Designing a minibinder against a thioredoxin fold protein

The target was a thioredoxin fold domain-containing protein from Schlegelella aquatica.

Target sequence: MKLRAAWPPPGREAGTTNRSRRAVWQALCGGALLGAVALARSGPAALPPARAEGAQQGRLPEPASLPALAQAAAARGEPVLLLVSLPGCPYCETARRAYLQPLAREQGAVVAEIDMDSAKALEDYGGRASTQSAVARRLRIRVAPTVLFLDPSGRELAPRLEGLVVPDFYGAYLEERWRQARGSLRAAKR

Starting binder: DPQIRMYLRRFERRMKKAGINDEEVIRELKRELYIWLKMYPNLDFWEIKDIMLELIKEEKERRRRQ

The predicted pose of the binder on its target:
């Protein structure tokens, strides 16, 4: 019950048939407003197209194994920043391109990405064979994008970033939590 | 809201994959999902996915009854 019983499940309300229940939903939402906002902004972007061949254009590295990723990051004394995303998610694109890719490229952050709706195989912590979607459920991911700051056992070293709620400050939050995670990881080495 | 547009595009792809190709039906079901998303702005992804799948299931059952 993900909607926490706020959702009227099919057949539990006063509806007698599936069609009747659908009709009731449409009737209850009277007042159809169609906001046709066509904001086409053509901006001559800053020029030079920088190509990064060999880099995953538009995606962060996708792991096959969370324990293996954790071991590689631990060898560098770094936390794992795990982006949980969805294909076609504009806020995920912003988080990836404007913030996570530069952090990895310019400051050596260990970043990775999984798709919360994908059945693609992913080995979970403890060696359990799983999928990206099942791992996202286990991690209680609610929205895309979500960024986790993980130690080698999969514990969170800093509060996760859920959504892109305040875009102007997202970079500062990301860097602050990344630094907190690195500090916690290094303090725990004792 | 670009996230709502993303969900509506994903819903349309799910409908077509499930064999719902009538454009009027697709438009009607997208309107129903849109209303859910506007009425409940705090739904998480799993709840939205459940709504999508239920709407598809109901439409397929309606067609079977014809």
């Amino acid at each position: 019950m993900k909607l926490r019983a706020a959702w009227p499940p099919p057949g539990r309300e006063a509806g007698t048939t599936n069609r009747s229940r659908r009709a009731v939903w449409q009737a209850l939402c009277g007042g159809a407003l169609l906001g046709a906002v066509a904001l086409a902004r053509s901006g001559p972007a800053a020029l030079p197209p920088a190509r990064a061949e060999g880099a995953q254009q538009g995606r962060l590295p996708e792991p096959a194994s969370l324990p293996a990723l954790a071991q590689a990051a631990a060898a560098r004394g770094e936390p794992v920043l795990l982006l949980v995303s969805l294909p076609g998610c504009p806020y995920c694109e912003t988080a990836r391109r404007a913030y996570l890719q530069p952090l990895a490229r310019e400051q050596g952050a260990v970043v990775a990405e999984i798709d919360m709706d994908s059945a693609k195989a992913l080995e979970d912590y403890g060696g359990r064979a799983s999928t990206q979607s099942a791992v996202a459920r286990r991690l209680r991911i609610r929205v895309a994008p979500t960024v986790l700051f993980l130690d080698p056992s999969g514990r969170e070293l800093a509060p996760r970033l859920e959504g892109l709620v305040v875009p102007d400050f997202y970079g500062a939050y990301l860097e602050e939590r990344w630094r907190q995670a690195r500090g916690s990881l290094r303090a725990a080495k004792r | 809201d670009p996230q709502i547009r993303m969900y509506l595009r994903r819903f349309e792809r799910r409908m077509k994959k499930a064999g719902i190709n009538d454009e009027e039906v697709i438009r009607e079901l997208k309107r129903e999902l849109y209303i859910w998303l506007k009425m409940y702005p705090n739904l998480d992804f799993w709840e939205i996915k459940d709504i999508m799948l239920e709407l598809i299931k109901e439409e397929k059952e309606r067609r079977r009854r014809q």

All structures and outcomes described here are computed predictions, unverified by measurement.

1. The binder carrying E59P was predicted to bind far worse than the starting design, which remained the incumbent, or best design so far. Binder E59, in helix 3, had no stable target contact, yet the variant could not be placed reliably. Proline lacks a backbone amide hydrogen and probably disrupted the helix.

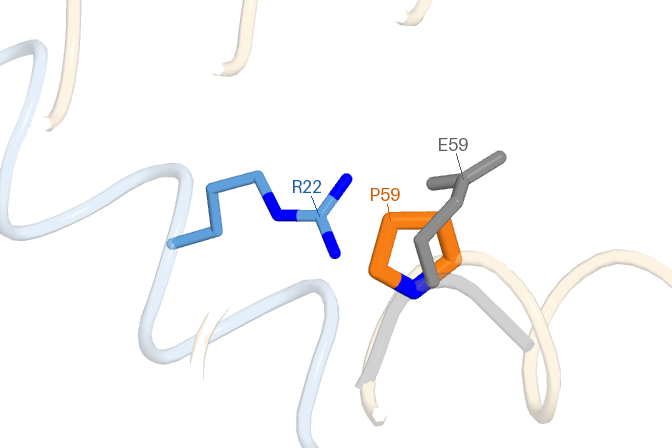
E59P overlaid on the earlier pose near target R22, with the old side chain gray, the new one orange and target residues blue. The close-ups each come from a single predicted structure, whose polar contacts are dashed; the text goes by what most predictions agree on, which may be fewer bonds.

2. The D44L variant, modelled with the target, was seemingly a weaker binder and was dropped. Binder loop residue D44 had rested against target R142; with leucine, no convincing binding mode emerged. A carboxylate plausibly suited that positive neighbour better than a hydrocarbon did.

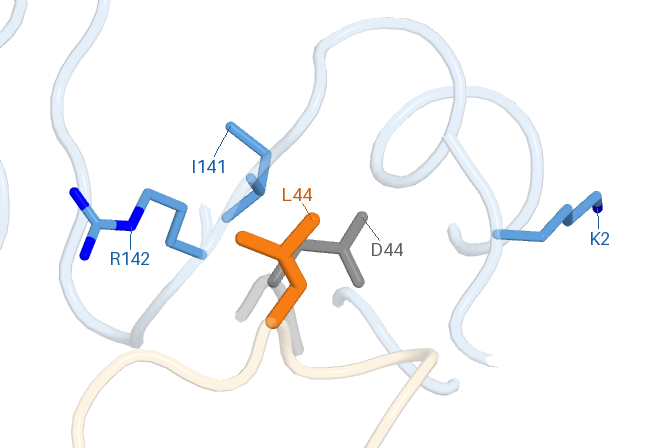
D44L beside target K2, I141 and R142.

3. Once I35Y was made, the binder was predicted to grip more tightly, and it became the incumbent. In helix 2, I35 had leaned on target C29, whereas tyrosine found no lasting partner. The binder repositioned, its W36 moving from target W25 to W7, P8 and P9, so the benefit may have been indirect.

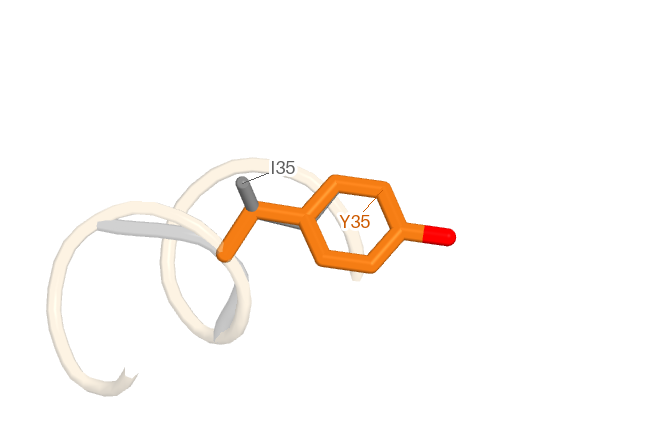
I35Y in the new pose, with no target residue near enough to draw.

4. Versus the incumbent, L43M was predicted to bind about equally well and was not kept. The pose changed, but neither hydrophobic side chain engaged the target consistently from this binder loop position.

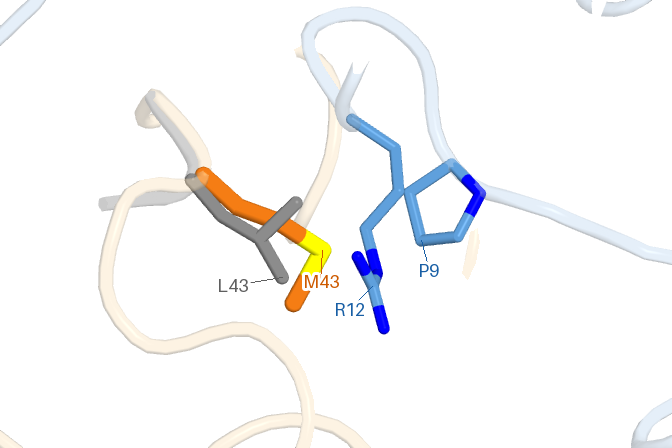
L43M near target P9 and R12.

5. Following E54V, the binder was predicted to bind more weakly, so E54 stayed. Neither residue made a persistent target contact, leaving the loss and the altered pose without a direct explanation. Branched valine may have been less comfortable in helix 3.

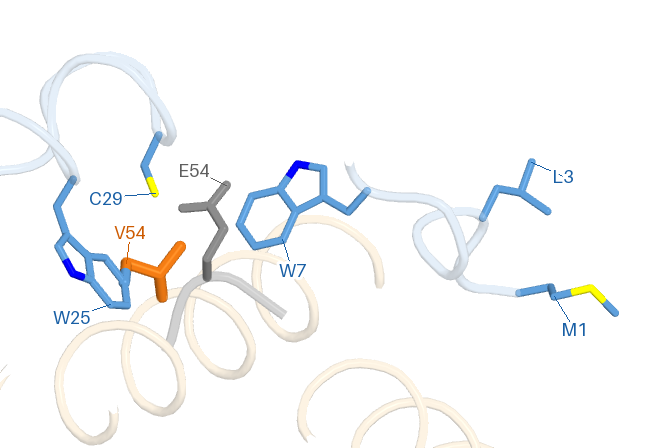
E54V with target M1, L3, W7, W25 and C29.

6. The binder carrying R31M underperformed the incumbent in predicted binding and was set aside. It sat differently on the target, but this helix 2 position had no regular partner before or after, so its contacts did not explain the result.

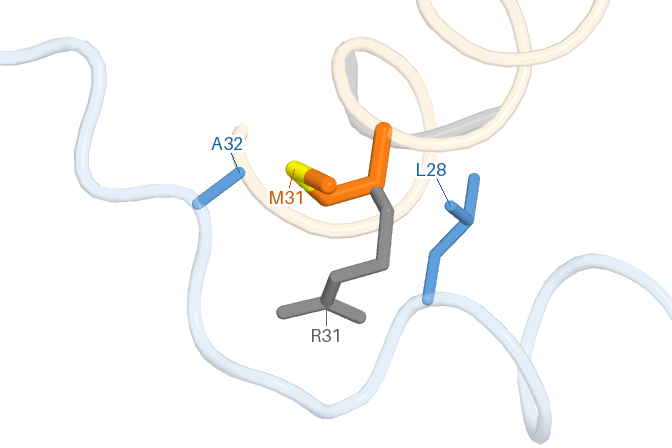
R31M in the new pose, near target L28 and A32.

7. The N42E variant, modelled in complex, seemed about as good a binder as the incumbent, which stood. Although the pose moved, neither the amide nor the acid in the binder's loop held on to the target.

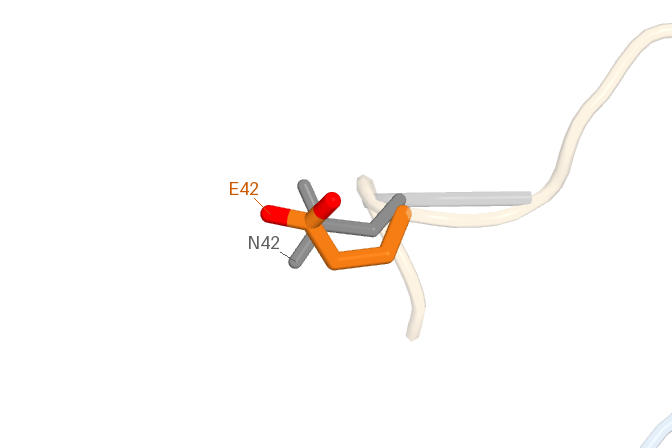
N42E in the new pose, with no target residue within drawing range.

8. Once E32N/E54D/K57R/E58D was made, the predicted grip was far looser, and the variant was discarded. None of the original residues had engaged the target steadily in the incumbent. In a shifted pose, binder D54 lay against target W7 and binder R57 grazed target R22, while N32 and D58 stayed free. Asparagine and aspartate favor helices less than glutamate does, so helices 2 and 3 may have suffered.

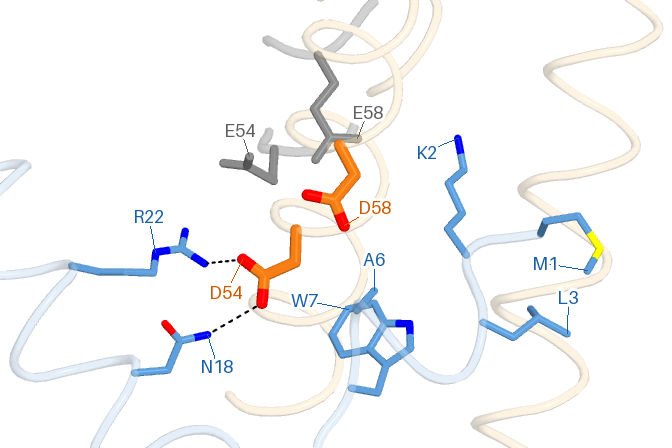
E54D and E58D, with target residues including L3, W7 and R22.

9. Versus the incumbent, R9N/R14K/Y35G/W36Y was predicted to bind better, and all four substitutions were carried forward. In helix 1, N9 gave up a faint contact with target G88, and K14 only brushed target D117, where arginine had formed a salt bridge. In helix 2, G35 skimmed target P10, while Y36 covered target W7, P9 and P10 instead of W7, P8 and P9. As the binder resettled, its Y40, L43 and E47 gained contact with target W7, and its R10 lost a hydrogen bond to the backbone of target P87. Fuller packing around W7 may have helped, but no single substitution could be credited.

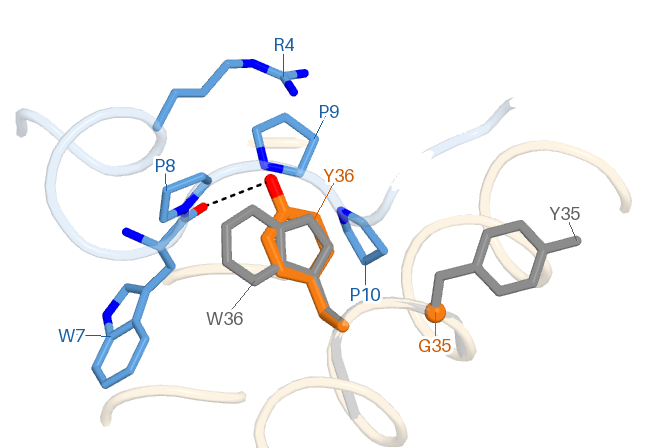
W36Y and Y35G in the new pose, with target R4, W7, P8, P9 and P10.

10. Following Y40E/F45Y/K49F/D50A, predicted binding was much weaker, with no dependable pose, and the incumbent stayed. Binder Y40 had packed against target W7 and P8, hydrogen bonding to the latter's backbone. In helix 3, F45 had nestled against target L86, M116 and D117, K49 had paired with that aspartate, and D50 had been unengaged. Losing a ring and a salt bridge, or adding a hydroxyl to a largely nonpolar patch, could each have hurt.

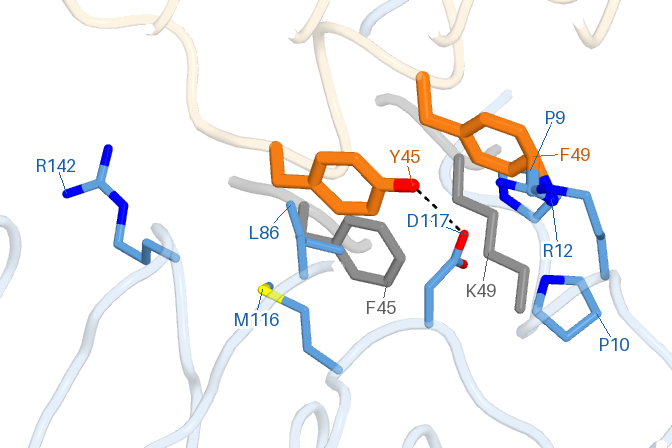
F45Y and K49F, with target residues including L86, M116, D117 and R142.

11. The binder carrying M6F/E28N/F45L/L55F fell far below the incumbent in predicted binding and was dropped, its placement uncertain. In helix 1, M6 had fitted against target L86, G88 and C89, sharing L86 with binder F45. Binder L55 had only grazed target R4, and E28 had no partner. A rigid ring at position 6 and a smaller side chain at 45 may have spoiled the fit despite remaining hydrophobic.

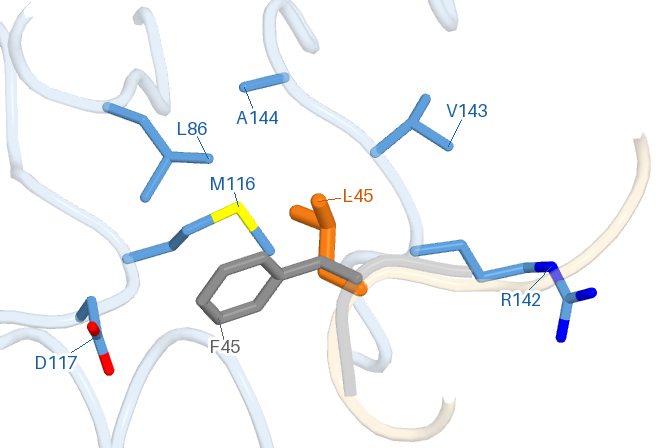
F45L on the earlier pose, with target L86, M116, D117 and R142 to A144.

12. The E32D/E47A/D50L/E58R variant, as modelled, was seemingly a far weaker binder, lacked a settled pose and was not kept. Binder E32 and E58 had both formed salt bridges with target R4, while binder E47 had lain against target W7 and D50 had been free. Shortening one acid and reversing the other's charge plausibly undermined the hold on R4, although the other substitutions may have contributed.

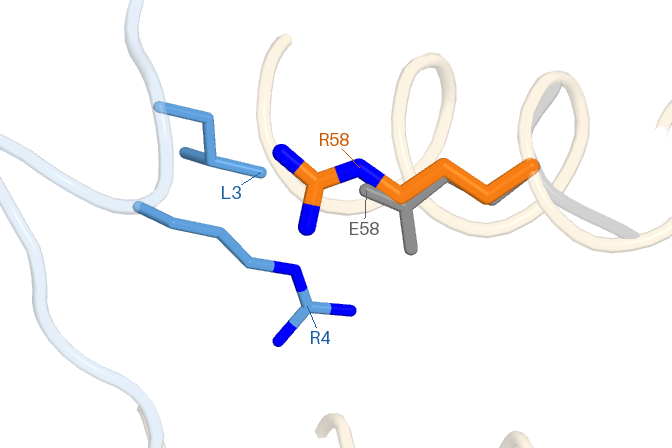
E58R on the earlier pose, beside target L3 and R4.

13. Once R27Y/Y40L/D44F/W46Y was made, the binder was expected to grip far more loosely, and the incumbent remained. No trustworthy complex emerged. Binder W46, in helix 3, had spanned target M116, A136 and R137 and hydrogen bonded to the backbone of I141, a geometry tyrosine might not reproduce. The binder also lost its Y40 ring by target W7 and its D44 salt bridge to target R142; R27 had made no lasting contact.

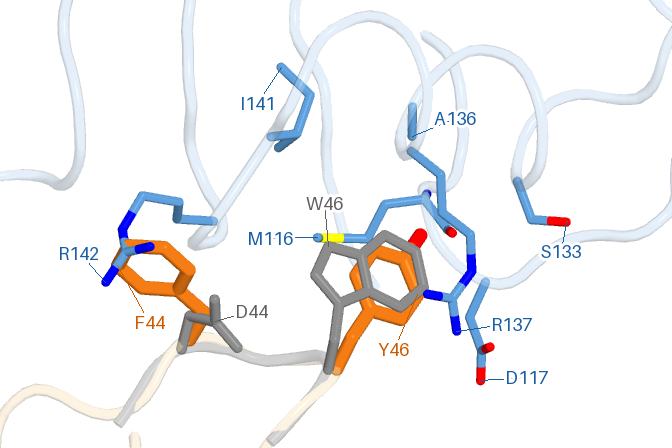
W46Y and D44F on the earlier pose, with target residues including M116, A136, R137, I141 and R142.

14. Versus the incumbent, D44V/F45M/K49E/E58Q was predicted to bind far worse and was discarded, with no clear placement. The replaced binder residues D44, K49 and E58 had formed salt bridges with target R142, D117 and R4, respectively. Glutamate at 49 would probably repel D117, and methionine lacked the flat face that F45 had offered target L86 and M116.

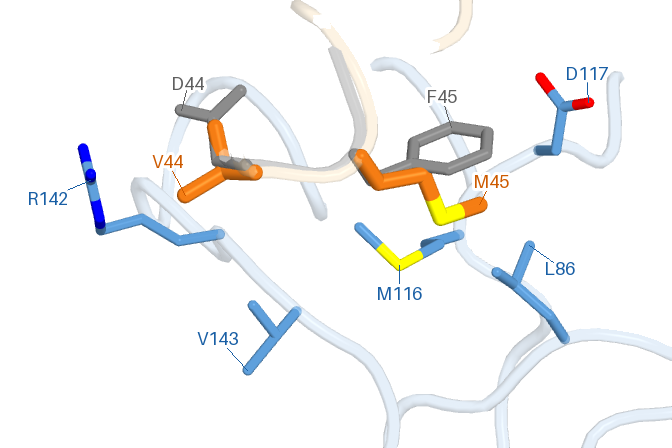
F45M and D44V on the earlier pose, with target L86, M116, D117, R142 and V143.

15. Following M6L/E32Y/K49S/E58M, computed binding was much weaker, the pose was unresolved, and the incumbent stood. Neutral residues replaced both acidic partners of target R4 and the lysine facing target D117, suggesting a cost even without charge reversal. Branched leucine may also have fitted target L86 and C89 less well than flexible methionine.

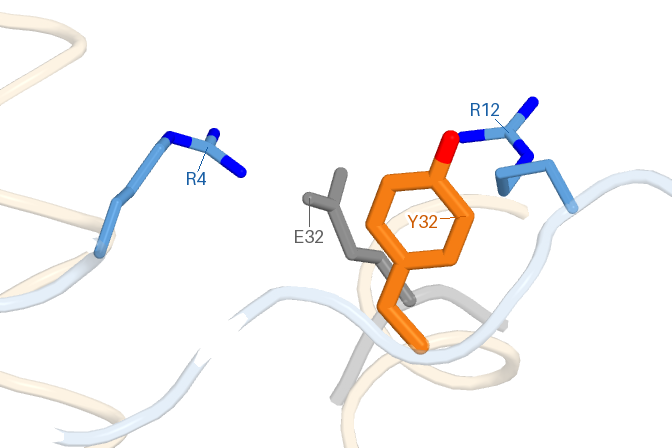
E32Y on the earlier pose, near target R4 and R12.

16. The binder carrying R10L/R31M/N42E/L43M outperformed the incumbent in predicted binding and replaced it. Binder position 10 traded a salt bridge with target D117 for a glancing contact, and M31 just reached target M1. In the loop, E42 lost a light touch on target R142 and M43 left target W7. The pose shifted, bringing binder I51 onto W7, while binder Q3 left target Y91 and binder Y36 left target P9 and P10. These contacts did not readily explain the gain. R31M alone had been harmful and N42E and L43M neutral, but on an earlier incumbent, so R10L was not isolated as the cause.

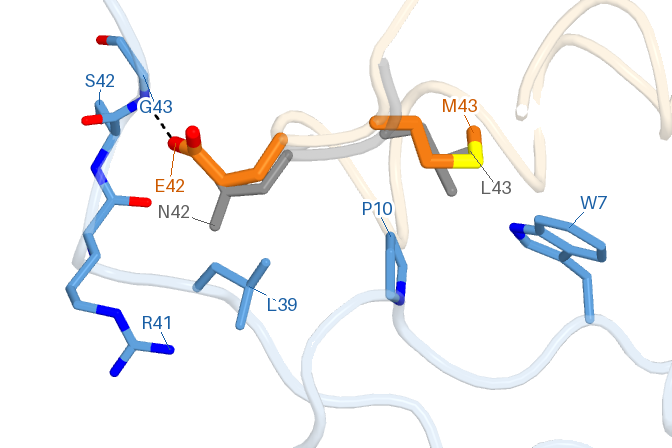
N42E and L43M in the new pose, with target residues including W7, P10 and R41.

17. The M43V variant, modelled with the target, seemed little different as a binder and was not adopted. Valine in the loop met target P10, where methionine had lacked a partner, but the pose moved and binder D44 lost its salt bridge to target R142. The two effects may have cancelled.

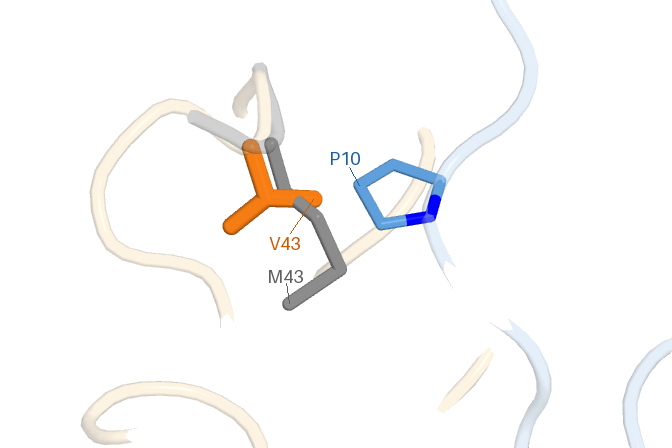
M43V in the new pose, beside target P10.

The best design was variant 16, which differed from the start by R9N/R10L/R14K/R31M/I35G/W36Y/N42E/L43M. It was predicted to bind far better than the starting binder, with a confidently modelled interface.

Final binder: DPQIRMYLNLFERKMKKAGINDEEVIRELKMELYGYLKMYPEMDFWEIKDIMLELIKEEKERRRRQ

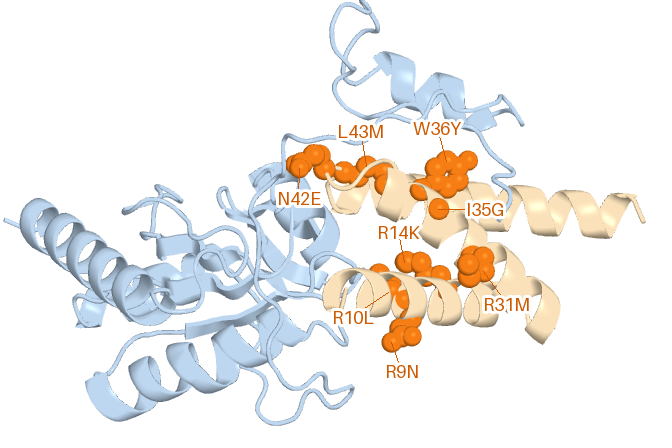
The final complex, with the target pale blue, the binder pale orange and side chains changed from the start as orange spheres.

The predictions favor a binder with hydrophobic side chains of particular shapes: flexible M6 against target L86 and C89, aromatic F45 against target L86, M116 and D117, and broad W46 against target M116, A136 and R137. Binder F45 and W46 also hydrogen bond to the target backbone at R142 and I141, respectively. Near the target's N terminus, binder Y36, Y40 and I51 supply aromatic and aliphatic packing for W7, and binder M39 covers L3.

They also favor complementary charges: acidic D44 for target R142, basic K14 and K49 for target D117, and acidic E32 and E59 for target R4, which binder E58 engaged in an earlier pose. They argue against proline at binder position 59, hydrophobic residues at 44 and removing several salt bridges together. Replacing binder M6, Y40, F45 or W46 also looks risky, although those positions were changed only alongside others.